# Fitting a nanobody to an ArsR family regulator

How does a binder cover exposed hydrophobic side chains while accommodating the charges beside them? This site on an ArsR family transcriptional regulator from Gammaproteobacteria poses that problem: its largely helical surface mixes leucine, valine and aromatic rings with acidic residues and arginines. All structures and binding effects here are inferred by computation, not observed.

Target sequence: MDKYNIFAQDQRMLLLHFLAENNNSANDEVLQDCLRLYGHRISRDVVRTQLNWLAEQGLVNVSDFGHLRIGKLTARGFDVSQNQATVEGVKKNPFIDGFR

Starting nanobody: EVQLLESGGGLVQPGGSLRLSCAASGFISDRDVMSWVRQAPGKGPEWVSGILVRANFAYYARSVKGRFTISRDNSKNTLYLQMNSLRAEDTAVYYCARTDIENYDPDGPVNFDYRGQGTLVTVSS

The two are predicted to dock like this:
């Protein structure tokens, strides 16, 4: 459980980061590919699980378009992606100022 | 089957700018990652920047983030690297490369599949 929780915290941080870098919106297939770029080889179901978790925290809005699930960053989600706010279960973004 | 041709290199002073081009012939899939890789004299290849075609998502090595900008012109089938605030350590032969996302490994060796002869950038005071 701790192992998966640590990976989930990193994946959640990355999803917020990708959304912020991609005009605040992306579908789950794109997000899966982006996670692959950073070494996370996870299924679309796991991507959707993390998107739903982020939605429960008010960090993204989730909708469906055909077979795709769309994540859209909320204002609070953007603040978390920029380390301007903190949510338990989301790792700090190391790609933002102060982490090198 | 994809052929890549780099151009735009040259001699520039520190703090200067250059724009590199990579003309692609053949089909570029939306499942492709297009990359710039550089190799300094006597050194191994170093990944510089990539763009995930499907998402138009650009990402950068920490050493160049904020100074370099990767982009694509889909209508010309061309990849670009705008290099600003150049430093002596940016001196290298620059290559563009194509990799299928399914074969992409961020921790693996730098992939040189489907690259051209490169274009030399020399940053010298």
């Amino acid at each position: 459980m701790d192992k998966y929780n640590i990976f989930a915290q990193d994946q959640r941080m990355l999803l917020l980061h990708f959304l912020a870098e991609n005009n605040n919106s992306a579908n789950d297939e794109v997000l899966q590919d982006c996670l692959r770029l950073y070494g996370h080889r996870i299924s679309r179901d796991v991507v959707r699980t993390q998107l739903n978790w982020l939605a429960e925290q008010g960090l993204v809005n989730v909708s469906d378009f055909g077979h795709l699930r769309i994540g859209k960053l909320t204002a609070r989600g953007f603040d978390v992606s920029q380390n301007q706010a903190t949510v338990e279960g989301v790792k700090k973004n190391p790609f933002i100022d102060g982490f090198r | 089957e994809v052929q890549l041709l780099e151009s735009g290199g040259g001699l520039v002073q520190p703090g200067g700018s250059l724009r590199l081009s990579c003309a692609a012939s053949g089909f570029i899939s939306d499942r492709d990652v297009m990359s710039w890789v550089r190799q300094a004299p006597g050194k191994g290849p170093e990944w510089v920047s990539g763009i995930l075609v499907r998402a138009n998502f650009a990402y950068y090595a920490r050493s160049v983030k904020g100074r370099f900008t990767i982009s694509r012109d889909n209508s010309k089938n061309t990849l670009y690297l705008q290099m600003n605030s150049l430093r002596a350590e940016d001196t290298a032969v620059y290559y563009c490369a194509r990799t299928d996302i399914e074969n992409y490994d961020p921790d693996g060796p730098v992939n040189f599949d489907y690259r051209g002869q490169g274009t030399l950038v020399t940053v010298s005071s």

Numbering runs sequentially along each chain, not by an antibody scheme. Each variant is compared with the template, the best design so far.

## The loops around target Asp33 and Arg36

Does E102D undermine what the template does well?

Prediction: No, it keeps pace. In CDR3, Glu102 makes a backbone hydrogen bond to target Arg36, while the shorter Asp102 makes one to target Arg41. The exchange appears roughly even, and the template stays.

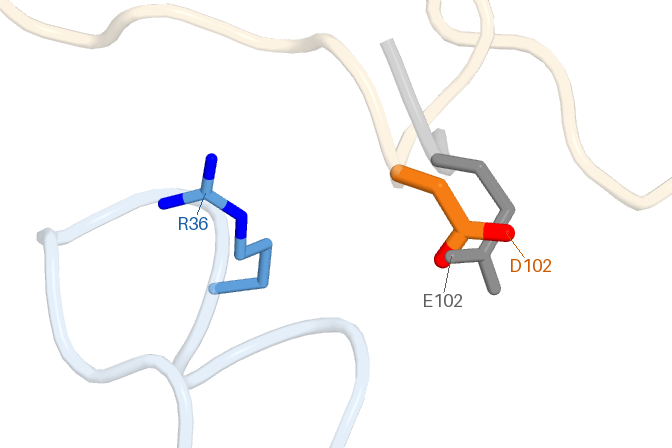
E102D beside target Arg36, with the old side chain gray, the new one orange and target residues blue. These views use one predicted model apiece and draw its polar contacts as dashes; a bond that most other predictions lack is treated as absent in the text.

Would the R31M variant outcompete the template?

Prediction: No, it would plausibly lose. Arg31 in CDR1 forms a salt bridge with target Asp33, which neutral methionine cannot replace. That may explain the loss, although the variant cannot be placed reliably on the target.

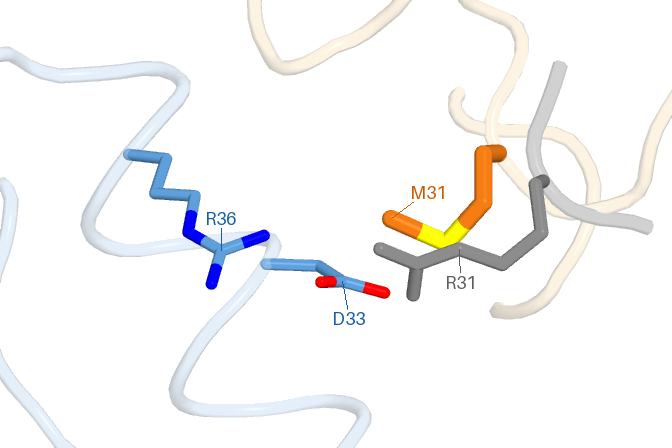
R31M with target Asp33 and Arg36.

What consequence does L52Y+D105W have for binding?

Prediction: Essentially none. In CDR2, Tyr52 keeps leucine's packing against target Asp33 and Leu37 and adds a hydrogen bond to Asp33. In CDR3, Trp105 reaches target Arg41, where aspartate has no steady partner. Contacts lost at target Val30 and Cys34 may offset these gains, and neither mutation is kept.

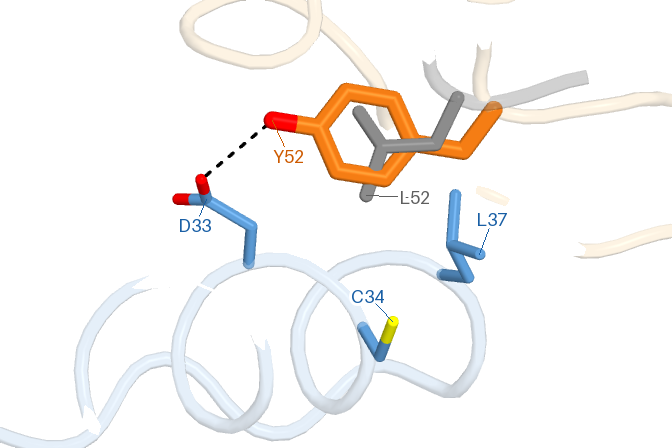
L52Y with target Asp33, Cys34 and Leu37.

Does R31H+I101F strengthen the binder's hold?

Prediction: No, binding gets far weaker. The pair removes the CDR1 arginine that pairs with target Asp33 and enlarges CDR3's Ile101, which lies against target Asp33, Arg36 and Leu37. No dependable complex emerges, and either mutation could be responsible.

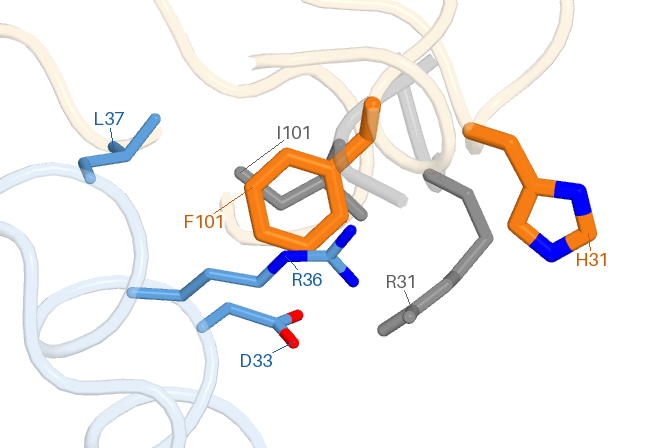
R31H+I101F with target Asp33, Arg36 and Leu37.

## The hydrophobic patch at target Val30 and Leu37

Assume A55T is introduced. Is binding expected to drop?

Prediction: Yes, it drops. Ala55 in CDR2 rests on target Val30. Threonine brings a hydroxyl to this nonpolar spot, perhaps without a hydrogen-bond partner, but the variant's contacts are too uncertain to confirm that.

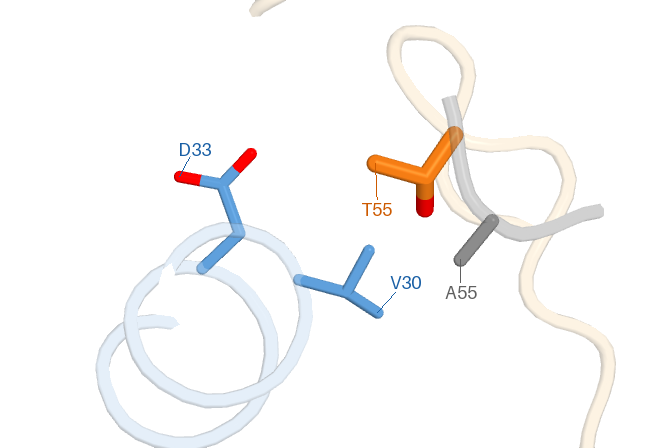
A55T with target Val30 and Asp33.

Does V33I undermine the template's fit?

Prediction: No, it holds level. Binder Val33 in CDR1 touches target Leu37, and so does isoleucine. The extra carbon seems tolerated without benefit: binder Leu52 gains contact with target Cys34 while binder Ile101 loses target Leu37. Valine stays.

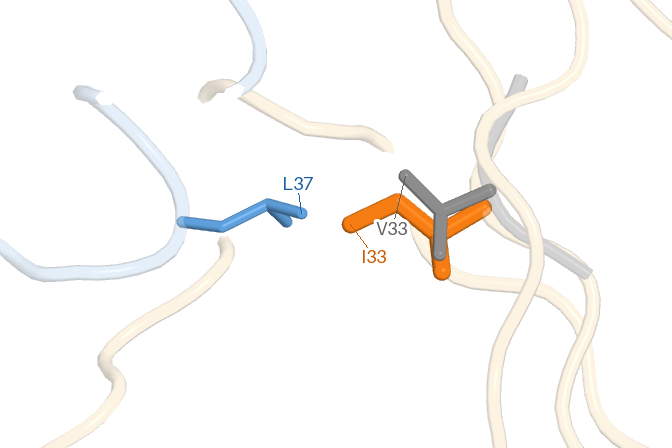
V33I with target Leu37.

Would the Y104P variant outcompete the template?

Prediction: No, it would plausibly lose by a wide margin. Tyr104 in CDR3 lies against target Leu37. Proline removes the aromatic ring and constrains the backbone, which may distort the loop, though the variant has no trustworthy bound structure to show this.

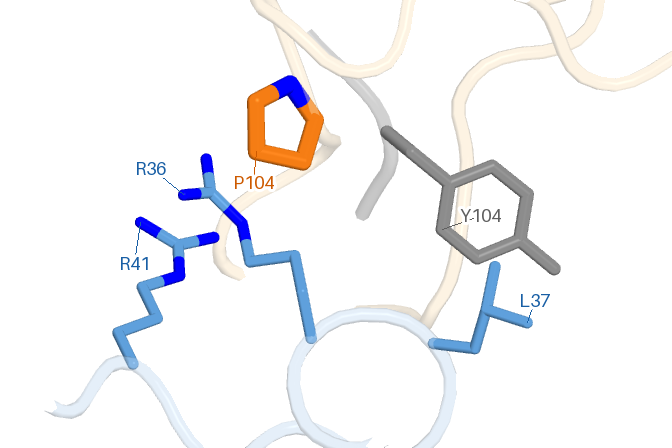
Y104P laid onto the template's pose, with target Arg36, Leu37 and Arg41.

What does Y104F+P109G do to binding?

Prediction: Binding becomes stronger, and both CDR3 mutations enter the template. Phe104 still covers target Leu37 without the hydroxyl, while neither proline nor glycine at 109 has a steady target contact.

CDR2 also resettles. Its Ala58 gains a backbone hydrogen bond to target Tyr38, and its Leu52 and Arg54 gain packing on target Cys34 and Asp33, respectively, while some contacts with target Val30 and Leu37 go. Glycine's flexibility might permit this shift, but neither mutation can be credited alone.

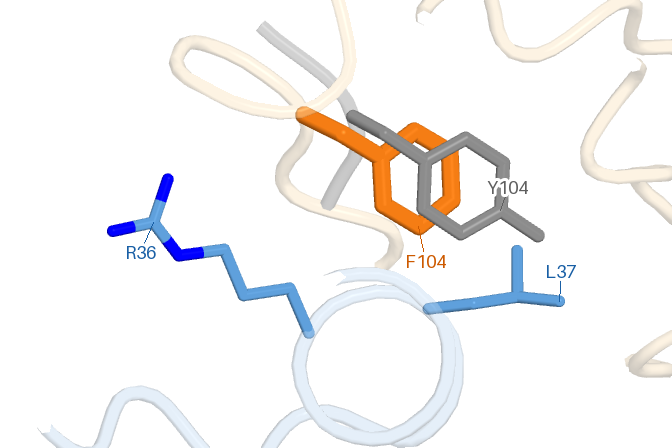
Y104F with target Arg36 and Leu37.

## CDR2 along the target helix

Does Y59N tighten the binder's hold?

Prediction: Yes, it strengthens binding and is carried forward. Like tyrosine, Asn59 in CDR2 sits against target Leu37 and Tyr38, but it also hydrogen-bonds to the Leu37 backbone. The short amide probably puts a donor where the long phenol cannot.

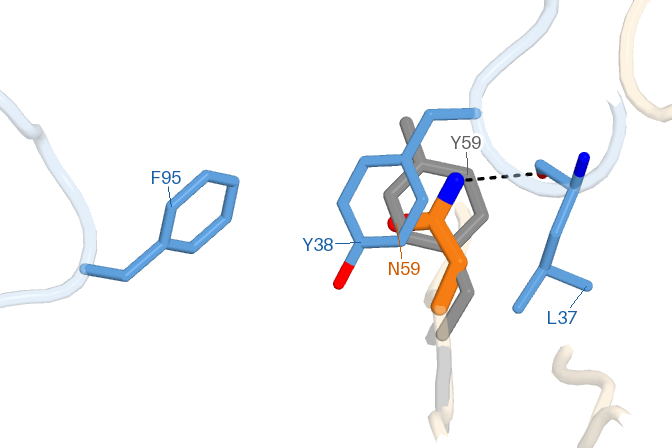
Y59N with target Leu37, Tyr38 and Phe95.

Suppose R54Y+V110F is introduced. Should binding fall?

Prediction: Yes, it falls. In CDR2, Tyr54 touches target Val30 and Asp33, but offers Asp33 a neutral hydrogen bond in place of arginine's salt bridge. CDR3 position 110 has no steady target contact either way. The lost charge pair is the likelier cause, although the two mutations are not separated.

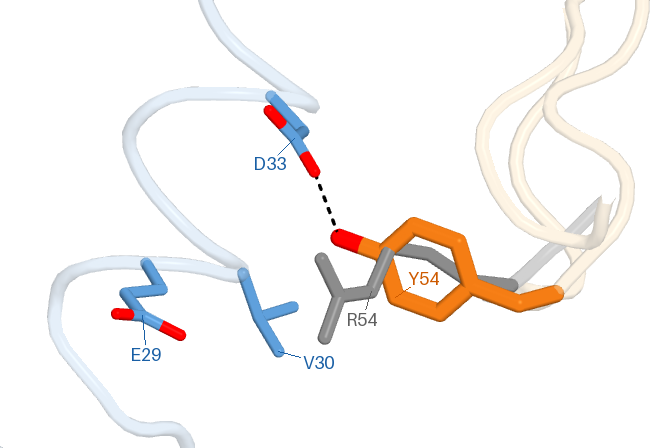
R54Y with target Glu29, Val30 and Asp33.

Does N59M undermine what the template already achieves?

Prediction: Yes, severely. Binder Met59 keeps the packing against target Leu37 and Tyr38 but cannot donate asparagine's hydrogen bond. The template's backbone hydrogen bond between binder Glu102 and target Arg41 also disappears. Packing alone seems insufficient at position 59.

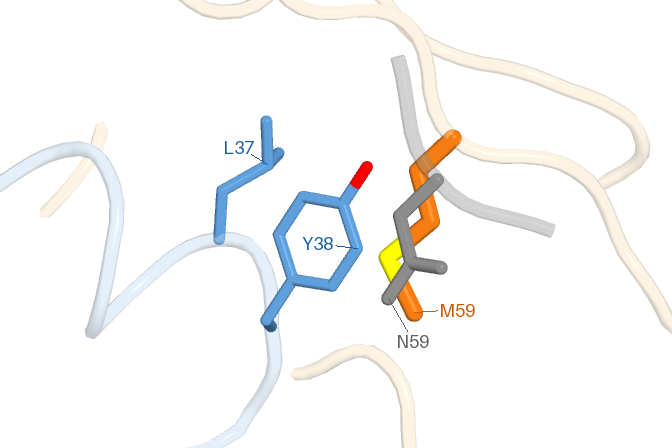
N59M with target Leu37 and Tyr38.

Would the A55V variant beat the template to the target?

Prediction: Yes, plausibly, and it becomes the template. Binder Ala55 now only grazes target Val30 and Cys34, and valine brushes these plus target Asn22. Nearby, binder Leu52 regains target Leu37, and binder Phe57 reaches target Asn22. Valine resembles threonine in shape, so their opposite outcomes suggest a preference for nonpolar side chains, although the templates differ.

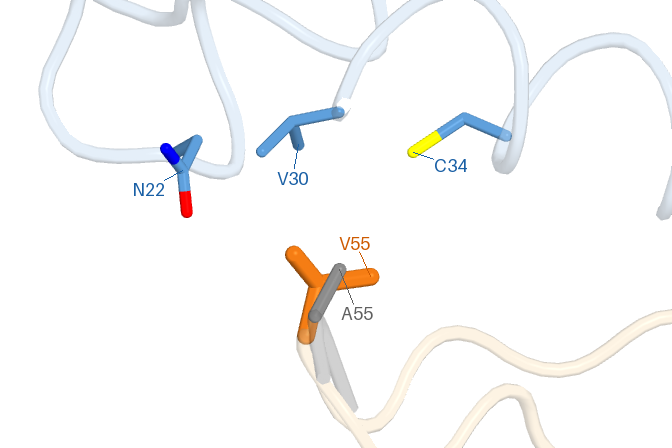
A55V with target Asn22, Val30 and Cys34.

## The helix face and its flanks

What consequence does F104L have for binding?

Prediction: Binding becomes much weaker. Leu104 in CDR3 still meets target Leu37, but the backbone hydrogen bond between binder Phe104 and target Arg41 is lost, as is some packing by binder Leu52 and Arg54. A flat aromatic ring may position the loop in a way that branched leucine cannot.

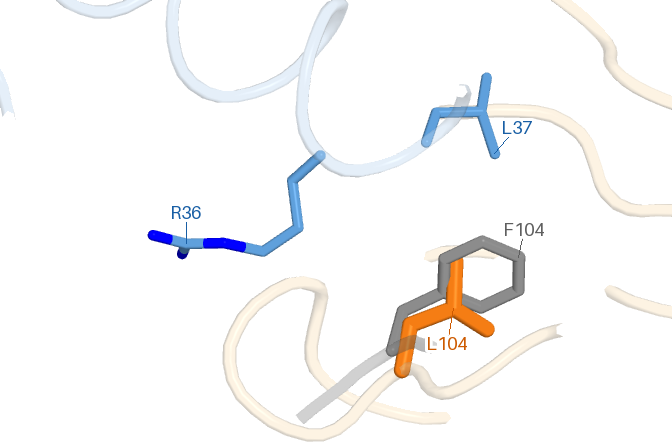
F104L with target Arg36 and Leu37.

Does R54K strengthen the grip on the target?

Prediction: No, it weakens it greatly. Lys54 in CDR2 keeps the positive charge and the contact with target Val30, yet loses both the salt bridge and the packing with target Asp33. Arginine's reach and broad guanidinium group appear to matter beyond charge alone.

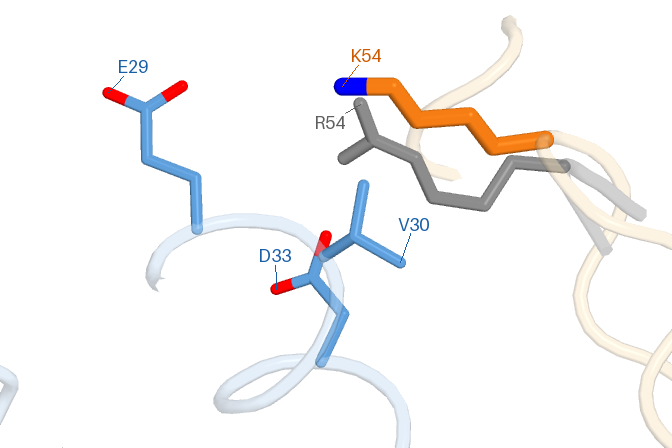
R54K with target Glu29, Val30 and Asp33.

Assume I101F is introduced by itself. Is binding expected to drop?

Prediction: Yes, steeply. Phe101 in CDR3 retains isoleucine's contacts with target Asp33 and Arg36, adding packing on target Gln32 and a backbone hydrogen bond to Arg36. Binder Arg31 gains contacts too, including a salt bridge with target Glu29. However, binder Val33 leaves target Leu37, and binder Arg54 loses packing on target Asp33. The ring may displace its neighbors, but the contacts do not explain so large a loss.

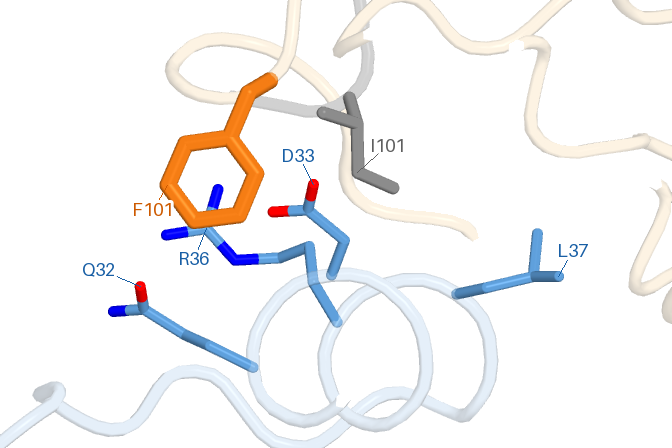
I101F with target Gln32, Asp33, Arg36 and Leu37.

Does R31Y+F57Y undermine the template's hold?

Prediction: Yes, substantially. In CDR1, Tyr31 escapes arginine's proximity to the like-charged target Arg36, but trades the salt bridge with target Asp33 for a glancing contact. In CDR2, Tyr57 keeps most of phenylalanine's packing and adds hydrogen bonds to the backbone of target Phe18, Glu21 and Asn22. Binder Arg54 loses packing on target Asp33. The missing salt bridge is a likely cause, consistent with R31M, but the effect of F57Y alone is unknown.

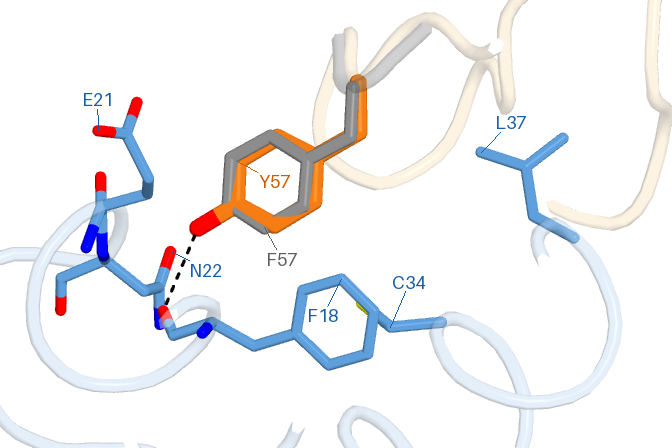
F57Y with target Phe18, Glu21, Asn22, Cys34 and Leu37.

## The whole interface

The best design carries A55V+Y59N+Y104F+P109G. It is predicted to bind far better than the starting nanobody, with a confidently modelled interface.

Final sequence: EVQLLESGGGLVQPGGSLRLSCAASGFISDRDVMSWVRQAPGKGPEWVSGILVRVNFANYARSVKGRFTISRDNSKNTLYLQMNSLRAEDTAVYYCARTDIENFDPDGGVNFDYRGQGTLVTVSS

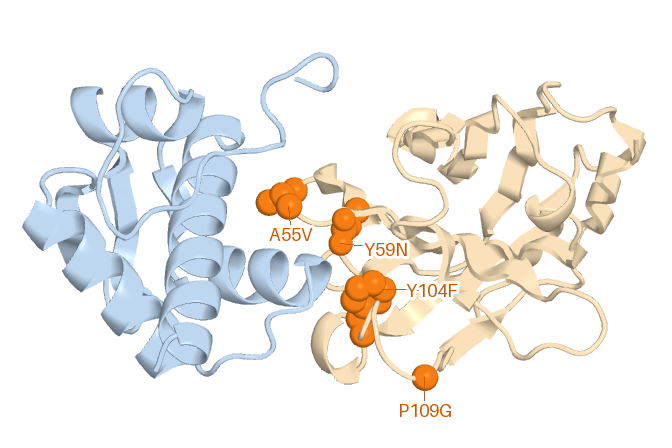
The final complex, with the target pale blue, the binder pale orange and side chains that differ from the start as orange spheres.

What does this target want from a binder?

The predictions favor arginines at binder positions 31 and 54, both paired with target Asp33. Beside them, binder Val33, Leu52 and an aromatic residue at 104 surround target Leu37. Binder Ile101 lies against target Asp33 and Arg36, and binder Phe57 covers the flank around target Phe18. Position 59 does best with asparagine, which bonds to the target backbone, and position 55 with a compact nonpolar valine. Gly109 is supported only in combination with Phe104.

The predictions disfavor replacing either arginine, even with lysine at 54. They also argue against threonine at 55, methionine at 59, phenylalanine at 101, and proline or leucine at 104. Extra contacts alone do not ensure better predicted binding, so a new side chain should preserve the salt bridges and backbone hydrogen bonds around the hydrophobic patch.